A nanobody against ferredoxin, mutant by mutant

The starting design is a 115-residue nanobody that sets its three binding loops, CDR1, CDR2 and CDR3, against a glutamate-rich face of its target, a ferredoxin from Pseudomonadota. Every complex described here is modelled, and every binding outcome is a prediction from those models, not a measurement.

Target sequence: MIEVTFVTNDGKTVQAPENSNLLRVSLREQGGIPFKCGGGICGTCRCRIEEGQEHTDPVKKKEKNHLSEEDIEQGYRLACQTFLLGNVKVAWG

Starting binder: QLQLVESGGGLVQAGGSMRLSCAASRNIYNFEVGWHRQAPGKQRELVAKIYLERPTYADSVKGRFTISRDNTKNTVYLQMNSLKVEDTAVYYCAAESYLLRKAYWGQGTQVTVSS

This is the structural model for those sequences.
């Protein structure tokens, strides 16, 4: 089990299986990450990995349609495209 | 592009102390930032690195060097105490983005420890 902290939702902290999809965890646990499509097409599930960037899967090519290199360097990802290999803290907005 | 500027190097007697600074042109909170050094005729080696609040040190400097950061100034420091002649090297600051796997390097600052 890994720990997911939703910083923007008062630090709500939940447990999830290793290799869980971040947006799906947020939906299941009422984490609060915004979304419209869930498929990486619209870019609405933009969030920032504040801690644990090394615990996520590689950034996908389709994320770069919505995120600049500087965004990615600052920790931004699309939650729907992000899989969690360890503990993370995420924010949005 | 992220730019890194080292400062604080110079000449110091063995047993002395020195603090190096690495100033970044923008926020580096989510970067792994470290100090490397290269002595004449040797390969560059990691001295210390810090990610968030978790430092790591090479065995040769443990207990003598301390890495720290001031996120309000986008600056990382290396406090070097109990300096030895073998610490003489050019010290380089490096910052790496985990998500892009892209590293940025400073130009280096010379540290010379005399006996």
């Amino acid at each position: 089990m890994i720990e997911v902290t939703f910083v923007t939702n008062d630090g709500k902290t939940v447990q999830a299986p290793e290799n869980s999809n971040l947006l799906r965890v947020s939906l299941r646990e009422q984490g609060g990450i915004p979304f419209k499509c869930g498929g990486g097409i619209c870019g609405t599930c933009r969030c920032r990995i504040e801690e644990g960037q090394e615990h996520t899967d590689p950034v996908k090519k389709k994320e770069k349609n919505h995120l600049s290199e500087e965004d990615i360097e600052q920790g931004y990802r699309l939650a729907c495209q992000t899989f969690l290999l360890g503990n993370v803290k995420v924010a949005w907005g | 592009q992220l730019q890194l500027v080292e400062s604080g190097g110079g000449l110091v007697q063995a047993g002395g102390s020195m603090r190096l600074s690495c100033a970044a042109s923008r926020n580096i909170y989510n970067f792994e930032v470290g100090w490397h050094r290269q002595a004449p005729g040797k390969q560059r080696e990691l001295v210390a690195k810090i990610y968030l609040e978790r430092p790591t040190y090479a065995d040769s400097v443990k207990g003598r060097f301390t890495i720290s950061r001031d996120n309000t100034k986008n600056t990382v420091y290396l406090q070097m105490n109990s300096l030895k002649v073998e610490d003489t090297a050019v010290y380089y600051c490096a910052a790496e983005s985990y998500l892009l796997r892209k590293a940025y390097w400073g130009q280096g600052t010379q540290v010379t420890v005399s006996s």

Residues are numbered sequentially along each chain, not by an antibody scheme. In CDR1, binder R26 forms a salt bridge with target E73, which binder F31 also touches. Binder N27 makes a backbone hydrogen bond to target Q74, and binder N30 rests against target Q53. In CDR2, binder Y51 and R54 meet target E54 through a hydrogen bond and a salt bridge respectively, while binder L52 lies against target E51.

In CDR3, binder Y98 leans on target E54, binder L99 sits among target Q53, V59, I72, G75 and R77, and binder L100 lies along the target helix at E69, I72 and E73. Binder K102 pairs with target E69, and binder Y104 hydrogen-bonds to target E73. All mutations are in the binder, each mutant being made from the best design so far.

1. Which better describes the mutant with Y51→R and L99→N: a stronger predicted binder than the starting design, or a weaker one? A weaker one. The mutations replace the CDR2 tyrosine that hydrogen-bonds to target E54 and the CDR3 leucine that reaches target V59 and I72. Arginine could in principle pair with the glutamate, but the mutant cannot be placed reliably on the target, so its contacts are unknown. This pair alone does not show which mutation is responsible.

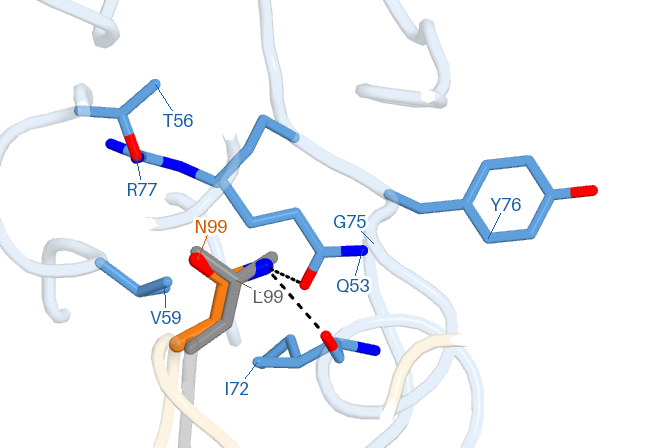
L99→N beside target Q53, V59, I72 and R77, with the old side chain in gray, the new one in orange and target residues in blue. In every panel, a dashed line is a polar contact in that particular model; some don't hold up in repeat predictions, and the text doesn't count them.

2. Would the mutant with Y98→H and L99→F be preferred for engaging the target? No, the starting design is predicted to bind far better. Histidine shrinks the ring that lies against target E54, while phenylalanine puts a bulkier, stiffer group in leucine's place. Crowding is a possible cause, but no dependable complex emerges to check it, and the two CDR3 mutations cannot be separated.

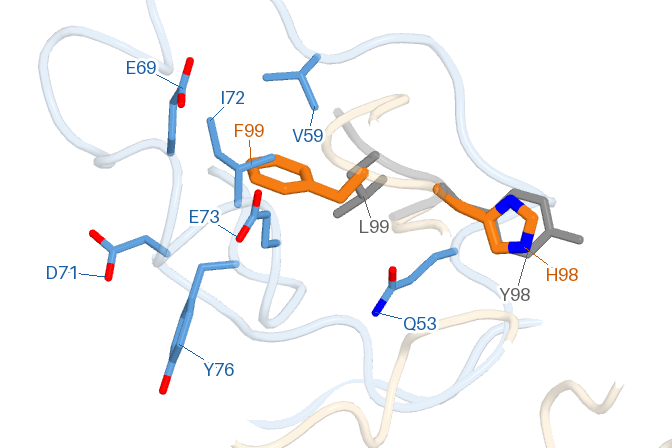
L99→F and Y98→H, laid onto the earlier design's pose, with target residues including Q53, V59, I72 and E73.

3. Does L99→N alone improve the fit to the target? No, predicted binding worsens. Asparagine is close to leucine in size, but its polar amide is costly to take out of water and probably a poor partner for target V59 and I72. The mutant's position is uncertain, yet this mutation evidently does harm even with binder Y51 intact.

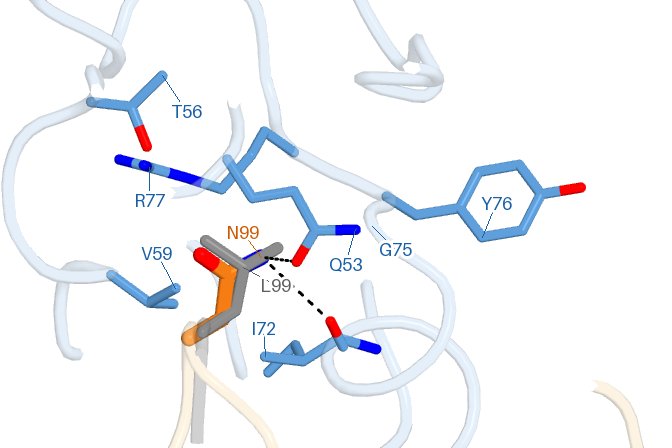
L99→N with target Q53, T56, V59, I72, G75, Y76 and R77.

4. Does N30→Y undermine what the starting design does well? No, it builds on it, and predicted binding improves. In CDR1, the asparagine touches only target Q53, whereas the tyrosine lies against target R48, E50 and Q74. A broad ring can cover the carbon-rich stems of such long polar side chains, which plausibly explains the gain. It comes despite binder Y51 losing its packing against target E54 and binder L99 losing touch with target I72. N30→Y is carried forward.

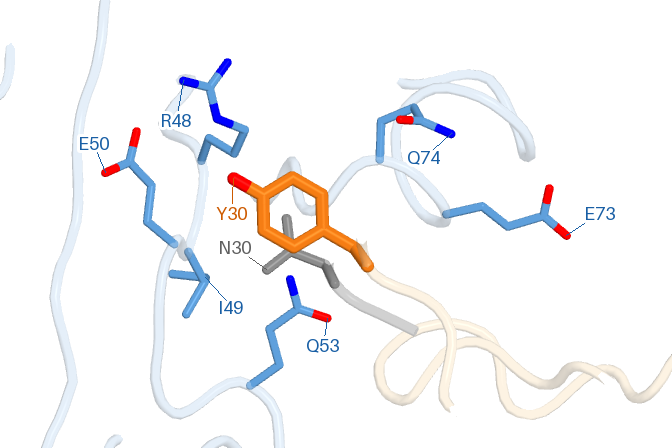
N30→Y with target residues including R48, E50, Q53 and Q74.

5. If you try R54→T with L99→N, what outcome would you anticipate? A large decline in predicted binding. In the best design so far, binder R54 in CDR2 forms salt bridges with target E51 and E54, which a short, neutral threonine cannot do. Binder L99, now against target Q53, G75 and R77, is lost as well. Either loss could matter, and the model offers no trustworthy arrangement for the mutant.

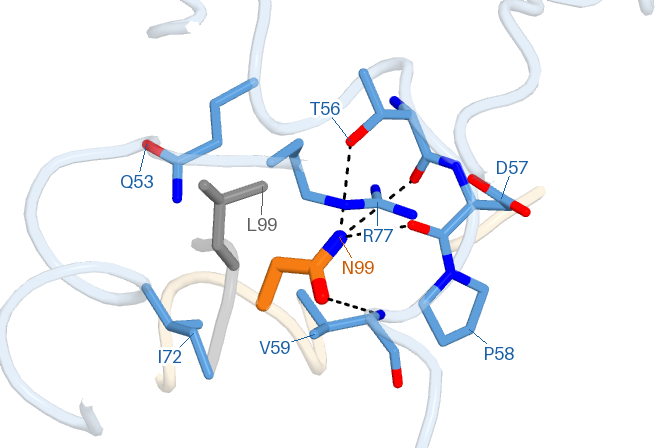
L99→N with target residues including Q53, V59, I72 and R77.

6. For binding to the target, is L99→K an upgrade or a downgrade? A large predicted downgrade. A positive charge may look attractive on an acidic target, but this leucine's own neighbors are target Q53, G75 and the positively charged R77. Lysine would probably be partly buried near a like charge, although the mutant is too poorly placed to confirm this.

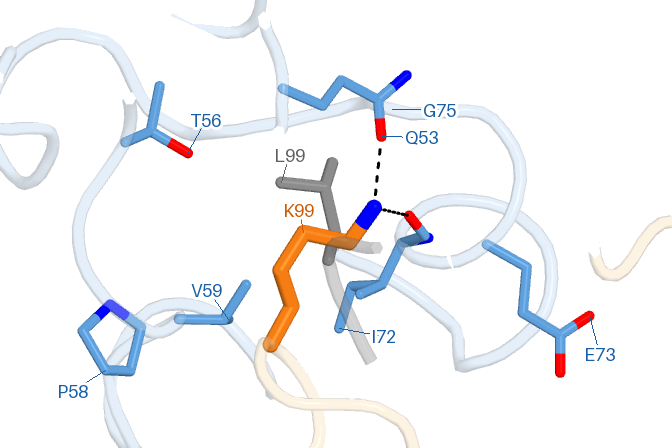
L99→K with target residues including Q53, V59, I72 and G75.

7. With binder Y30 present, is the single mutant L99→N a stronger or a weaker binder than the best design so far? A far weaker one, by prediction. Leucine's contacts with target Q53, G75 and R77 give way to no clear binding mode. The CDR1 tyrosine apparently cannot compensate for a polar residue here, and a large loss occurs even without R54→T.

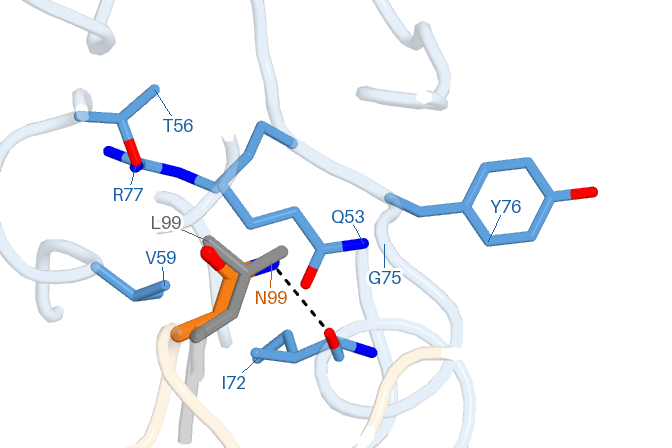
L99→N amid target Q53, V59, I72, G75 and R77.

8. Would L99→V be preferred for engaging the target? No, the best design so far is expected to bind far better. Valine is nonpolar too, but it is shorter and branches next to the backbone, so it may fall short of target Q53, G75 and R77 or alter the loop. No reliable structure settles the matter, but the result suggests that hydrophobicity is not enough without the shape.

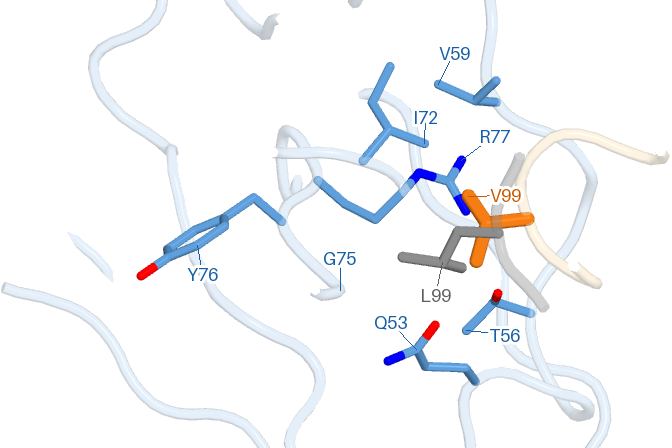
L99→V with target residues including Q53, V59, I72, G75 and R77.

9. Is N27→Q with Y98→T an upgrade or a downgrade? A large downgrade in computed binding. Glutamine lengthens the CDR1 residue that makes a backbone hydrogen bond to target Q74, and threonine removes the CDR3 ring that covers target E54. Losing the ring is the more drastic change chemically, but the mutations come together and the mutant finds no convincing seat, so the blame stays open.

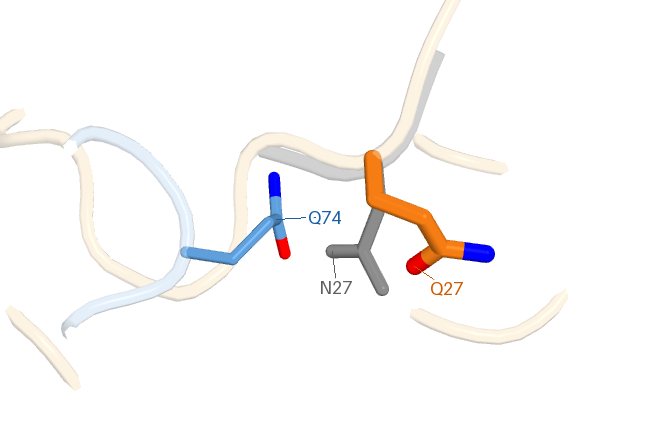
N27→Q, laid onto the earlier design's pose, beside target Q74.

10. Does L52→Y improve complementarity at the interface? No, predicted binding is about the same. The CDR2 leucine only grazes target E50 and E51, whereas tyrosine rests on target E51 and hydrogen-bonds to the backbone of target E50. The new bond may do little more than replace one made with water. The mutation is not kept.

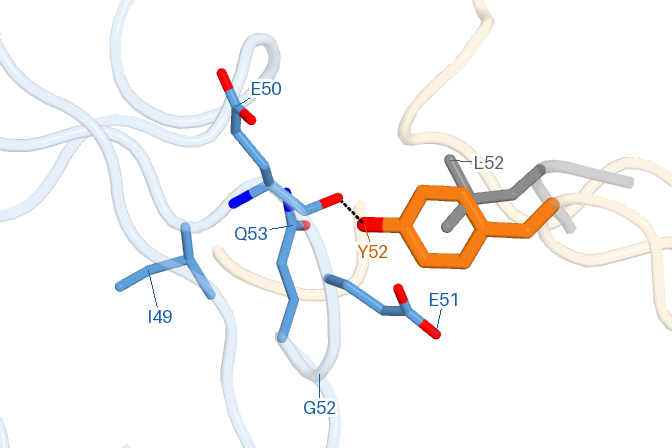
L52→Y beside target I49, E50, E51, G52 and Q53.

11. Does F31→K with L100→Y undermine what the best design so far does well? Yes, modelled binding weakens. In CDR1, lysine exchanges phenylalanine's packing against target E73 for salt bridges with target E69 and E73. In CDR3, tyrosine keeps leucine's contact with target E69 and I72, leaves E73, reaches K64 and S68, and hydrogen-bonds to the target backbone at L67 and S68. These contacts look favorable, but the whole binder sits differently, perhaps at a cost to the overall fit.

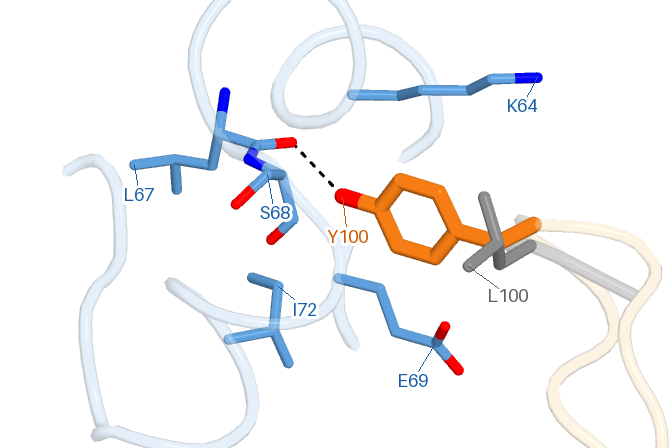
L100→Y, with the old binder laid onto the new pose, beside target K64, L67, S68, E69 and I72.

12. What would you anticipate from N27→Q with L99→Y? A decline in predicted binding. Binder Q27 keeps the backbone hydrogen bond to target Q74 and adds a further bond to that residue. Binder Y99 keeps leucine's partners, also touches target V59 and I72, and hydrogen-bonds to target T56. The contacts do not explain the decline. Strain from fitting the larger ring is possible, but neither mutation is tested alone.

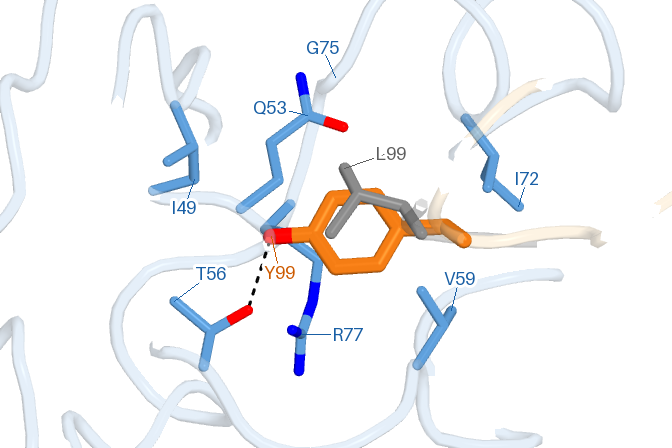
L99→Y with target residues including Q53, T56, V59, I72 and R77.

13. Is the mutant with L52→D and Y98→R better described as a stronger binder or a weaker one? A far weaker one in the prediction, with no well-defined placement. Aspartate brings a negative charge to where leucine brushes target E50 and E51, inviting repulsion. Arginine could pair with target E54, but it gives up the ring that lies against that residue. Either effect may contribute.

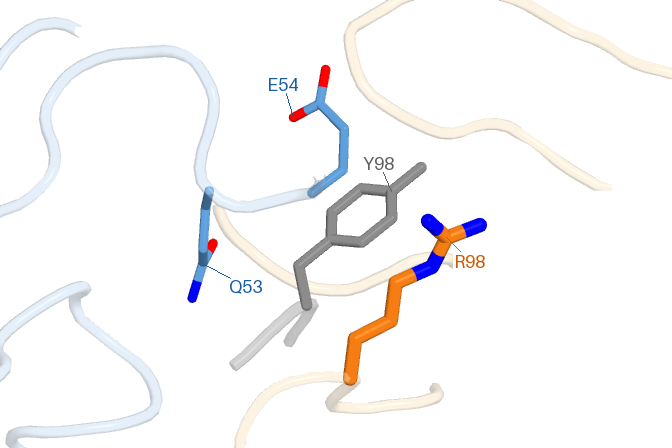
Y98→R beside target Q53 and E54.

14. Would the mutant with T56→D and S97→N be preferred over the best design so far? Yes, it is predicted to bind better. Binder position 56, in CDR2, makes no lasting target contact before or after. In CDR3, serine's touch on target E73 becomes a hydrogen bond from asparagine to that residue's backbone. Elsewhere, binder N27 gains a hydrogen bond to target Q74, binder L99 regains target I72, and binder R101 bonds to the backbone of the target's own T56. Binder R54 loses its salt bridge with target E54, and binder Y104 its hydrogen bond to target E73. The gain may reflect this resettling of the loops, and neither mutation can claim it alone. Both are carried forward.

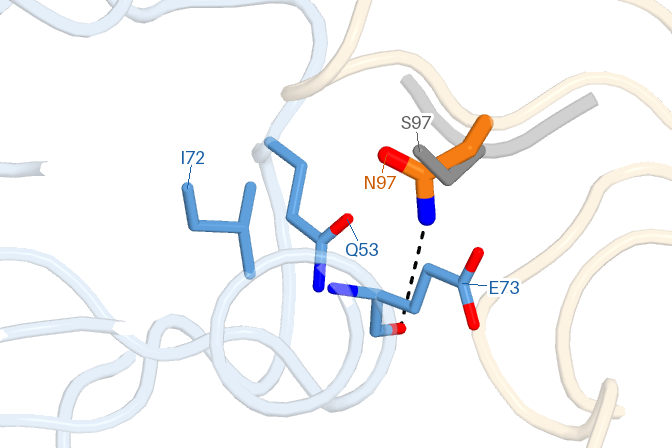
S97→N beside target Q53, I72 and E73.

15. Is E96→Y an upgrade or a downgrade for binding? A predicted upgrade. Neither residue at this CDR3 position holds a contact with the target, and binder N97 loses its hydrogen bond to the backbone of target E73, so the contacts do not account for the result. Removing a negative charge may ease repulsion from the acidic surface, or the ring may support the loop. E96→Y is carried forward.

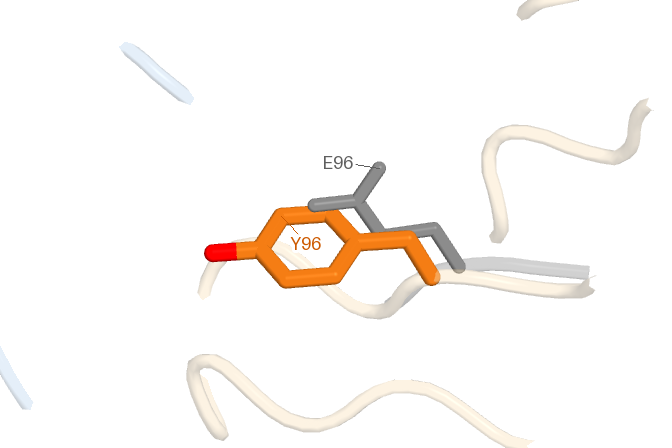
E96→Y, with no target residue near enough to be drawn.

16. Does Y30→F with F31→D improve the fit to the target? No, predicted binding worsens. Binder F30 keeps the tyrosine's contacts, now target R48, E50, Q53 and Q74, but binder D31 loses phenylalanine's hold on target E73. Binder R26 shifts its packing from target E70 to E73, binder N27 stops packing against target Q74, and binder N97 regains its bond to the target backbone. Replacing a ring with an acid beside a glutamate seems the likelier cause, though the missing tyrosine hydroxyl cannot be excluded.

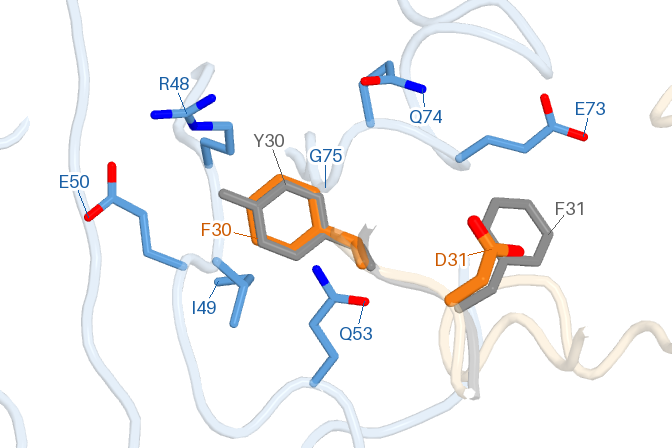
Y30→F and F31→D with target residues including R48, E50, Q53, E73 and Q74.

17. Does L52→H undermine the best design so far? No, it keeps pace in predicted binding. Histidine, like leucine, only skims target E50 and E51. Together with the tyrosine result, this suggests an edge position where these side chains contribute little. Leucine stays.

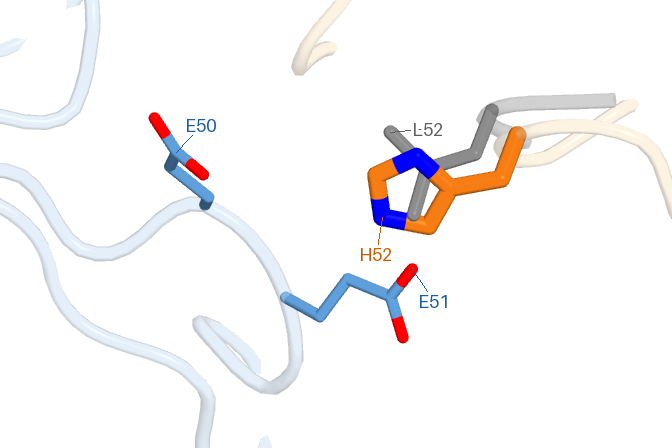
L52→H beside target E50 and E51.

18. If you try Y30→N, what outcome would you anticipate? A large decline in expected binding. Asparagine keeps target Q53 but loses the ring's contacts with target R48, E50 and Q74, and binder N27 also loses its packing against target Q74. Binder N97 recovers its bond to the backbone of target E73 without making up the difference. This reversal supports the inference that the ring's broad coverage matters, and tyrosine stays.

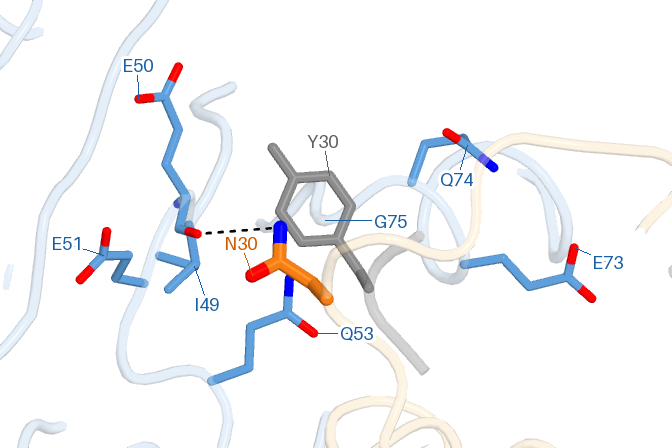
Y30→N with target residues including E50, Q53, E73 and Q74.

The best design overall is mutant 15, which carries N30→Y, T56→D, E96→Y and S97→N. It is predicted to bind far better than the starting design, and its interface is modelled with moderate confidence.

Final binder: QLQLVESGGGLVQAGGSMRLSCAASRNIYYFEVGWHRQAPGKQRELVAKIYLERPDYADSVKGRFTISRDNTKNTVYLQMNSLKVEDTAVYYCAAYNYLLRKAYWGQGTQVTVSS

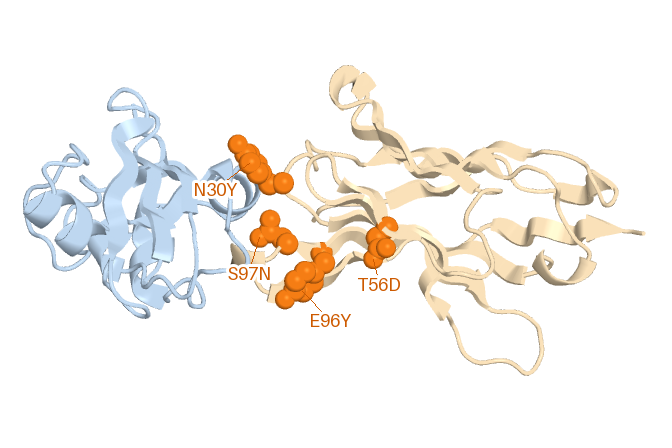
The whole final complex, with the target in pale blue, the binder in pale orange and the side chains that differ from the start as orange spheres.

Against this target, the predictions favor well-fitted packing surrounded by polar contacts. Binder position 99 favors leucine, set among target Q53, I72, G75 and R77, and position 30 favors a tyrosine ring across target R48, E50, Q53 and Q74. Binder F31, Y98 and L100 add packing and seem worth keeping, although they are changed only in pairs. Around them, binder R26 and K102 form salt bridges with target E73 and E69, while binder N27, Y51 and R101 hydrogen-bond to target Q74, E54 and T56. The predictions also favor tyrosine over glutamate at binder position 96 and the pairing of D56 with N97, while position 52 accepts leucine, tyrosine or histidine.

They disfavor asparagine at binder position 30 and asparagine, lysine or valine at 99. Less certainly, they disfavor aromatic rings at 99, losing the tyrosine at 98, and acids at 31 or 52, beside the target's glutamates. Extra hydrogen bonds and salt bridges do not by themselves ensure stronger predicted binding, so the packing should not be traded away to gain them.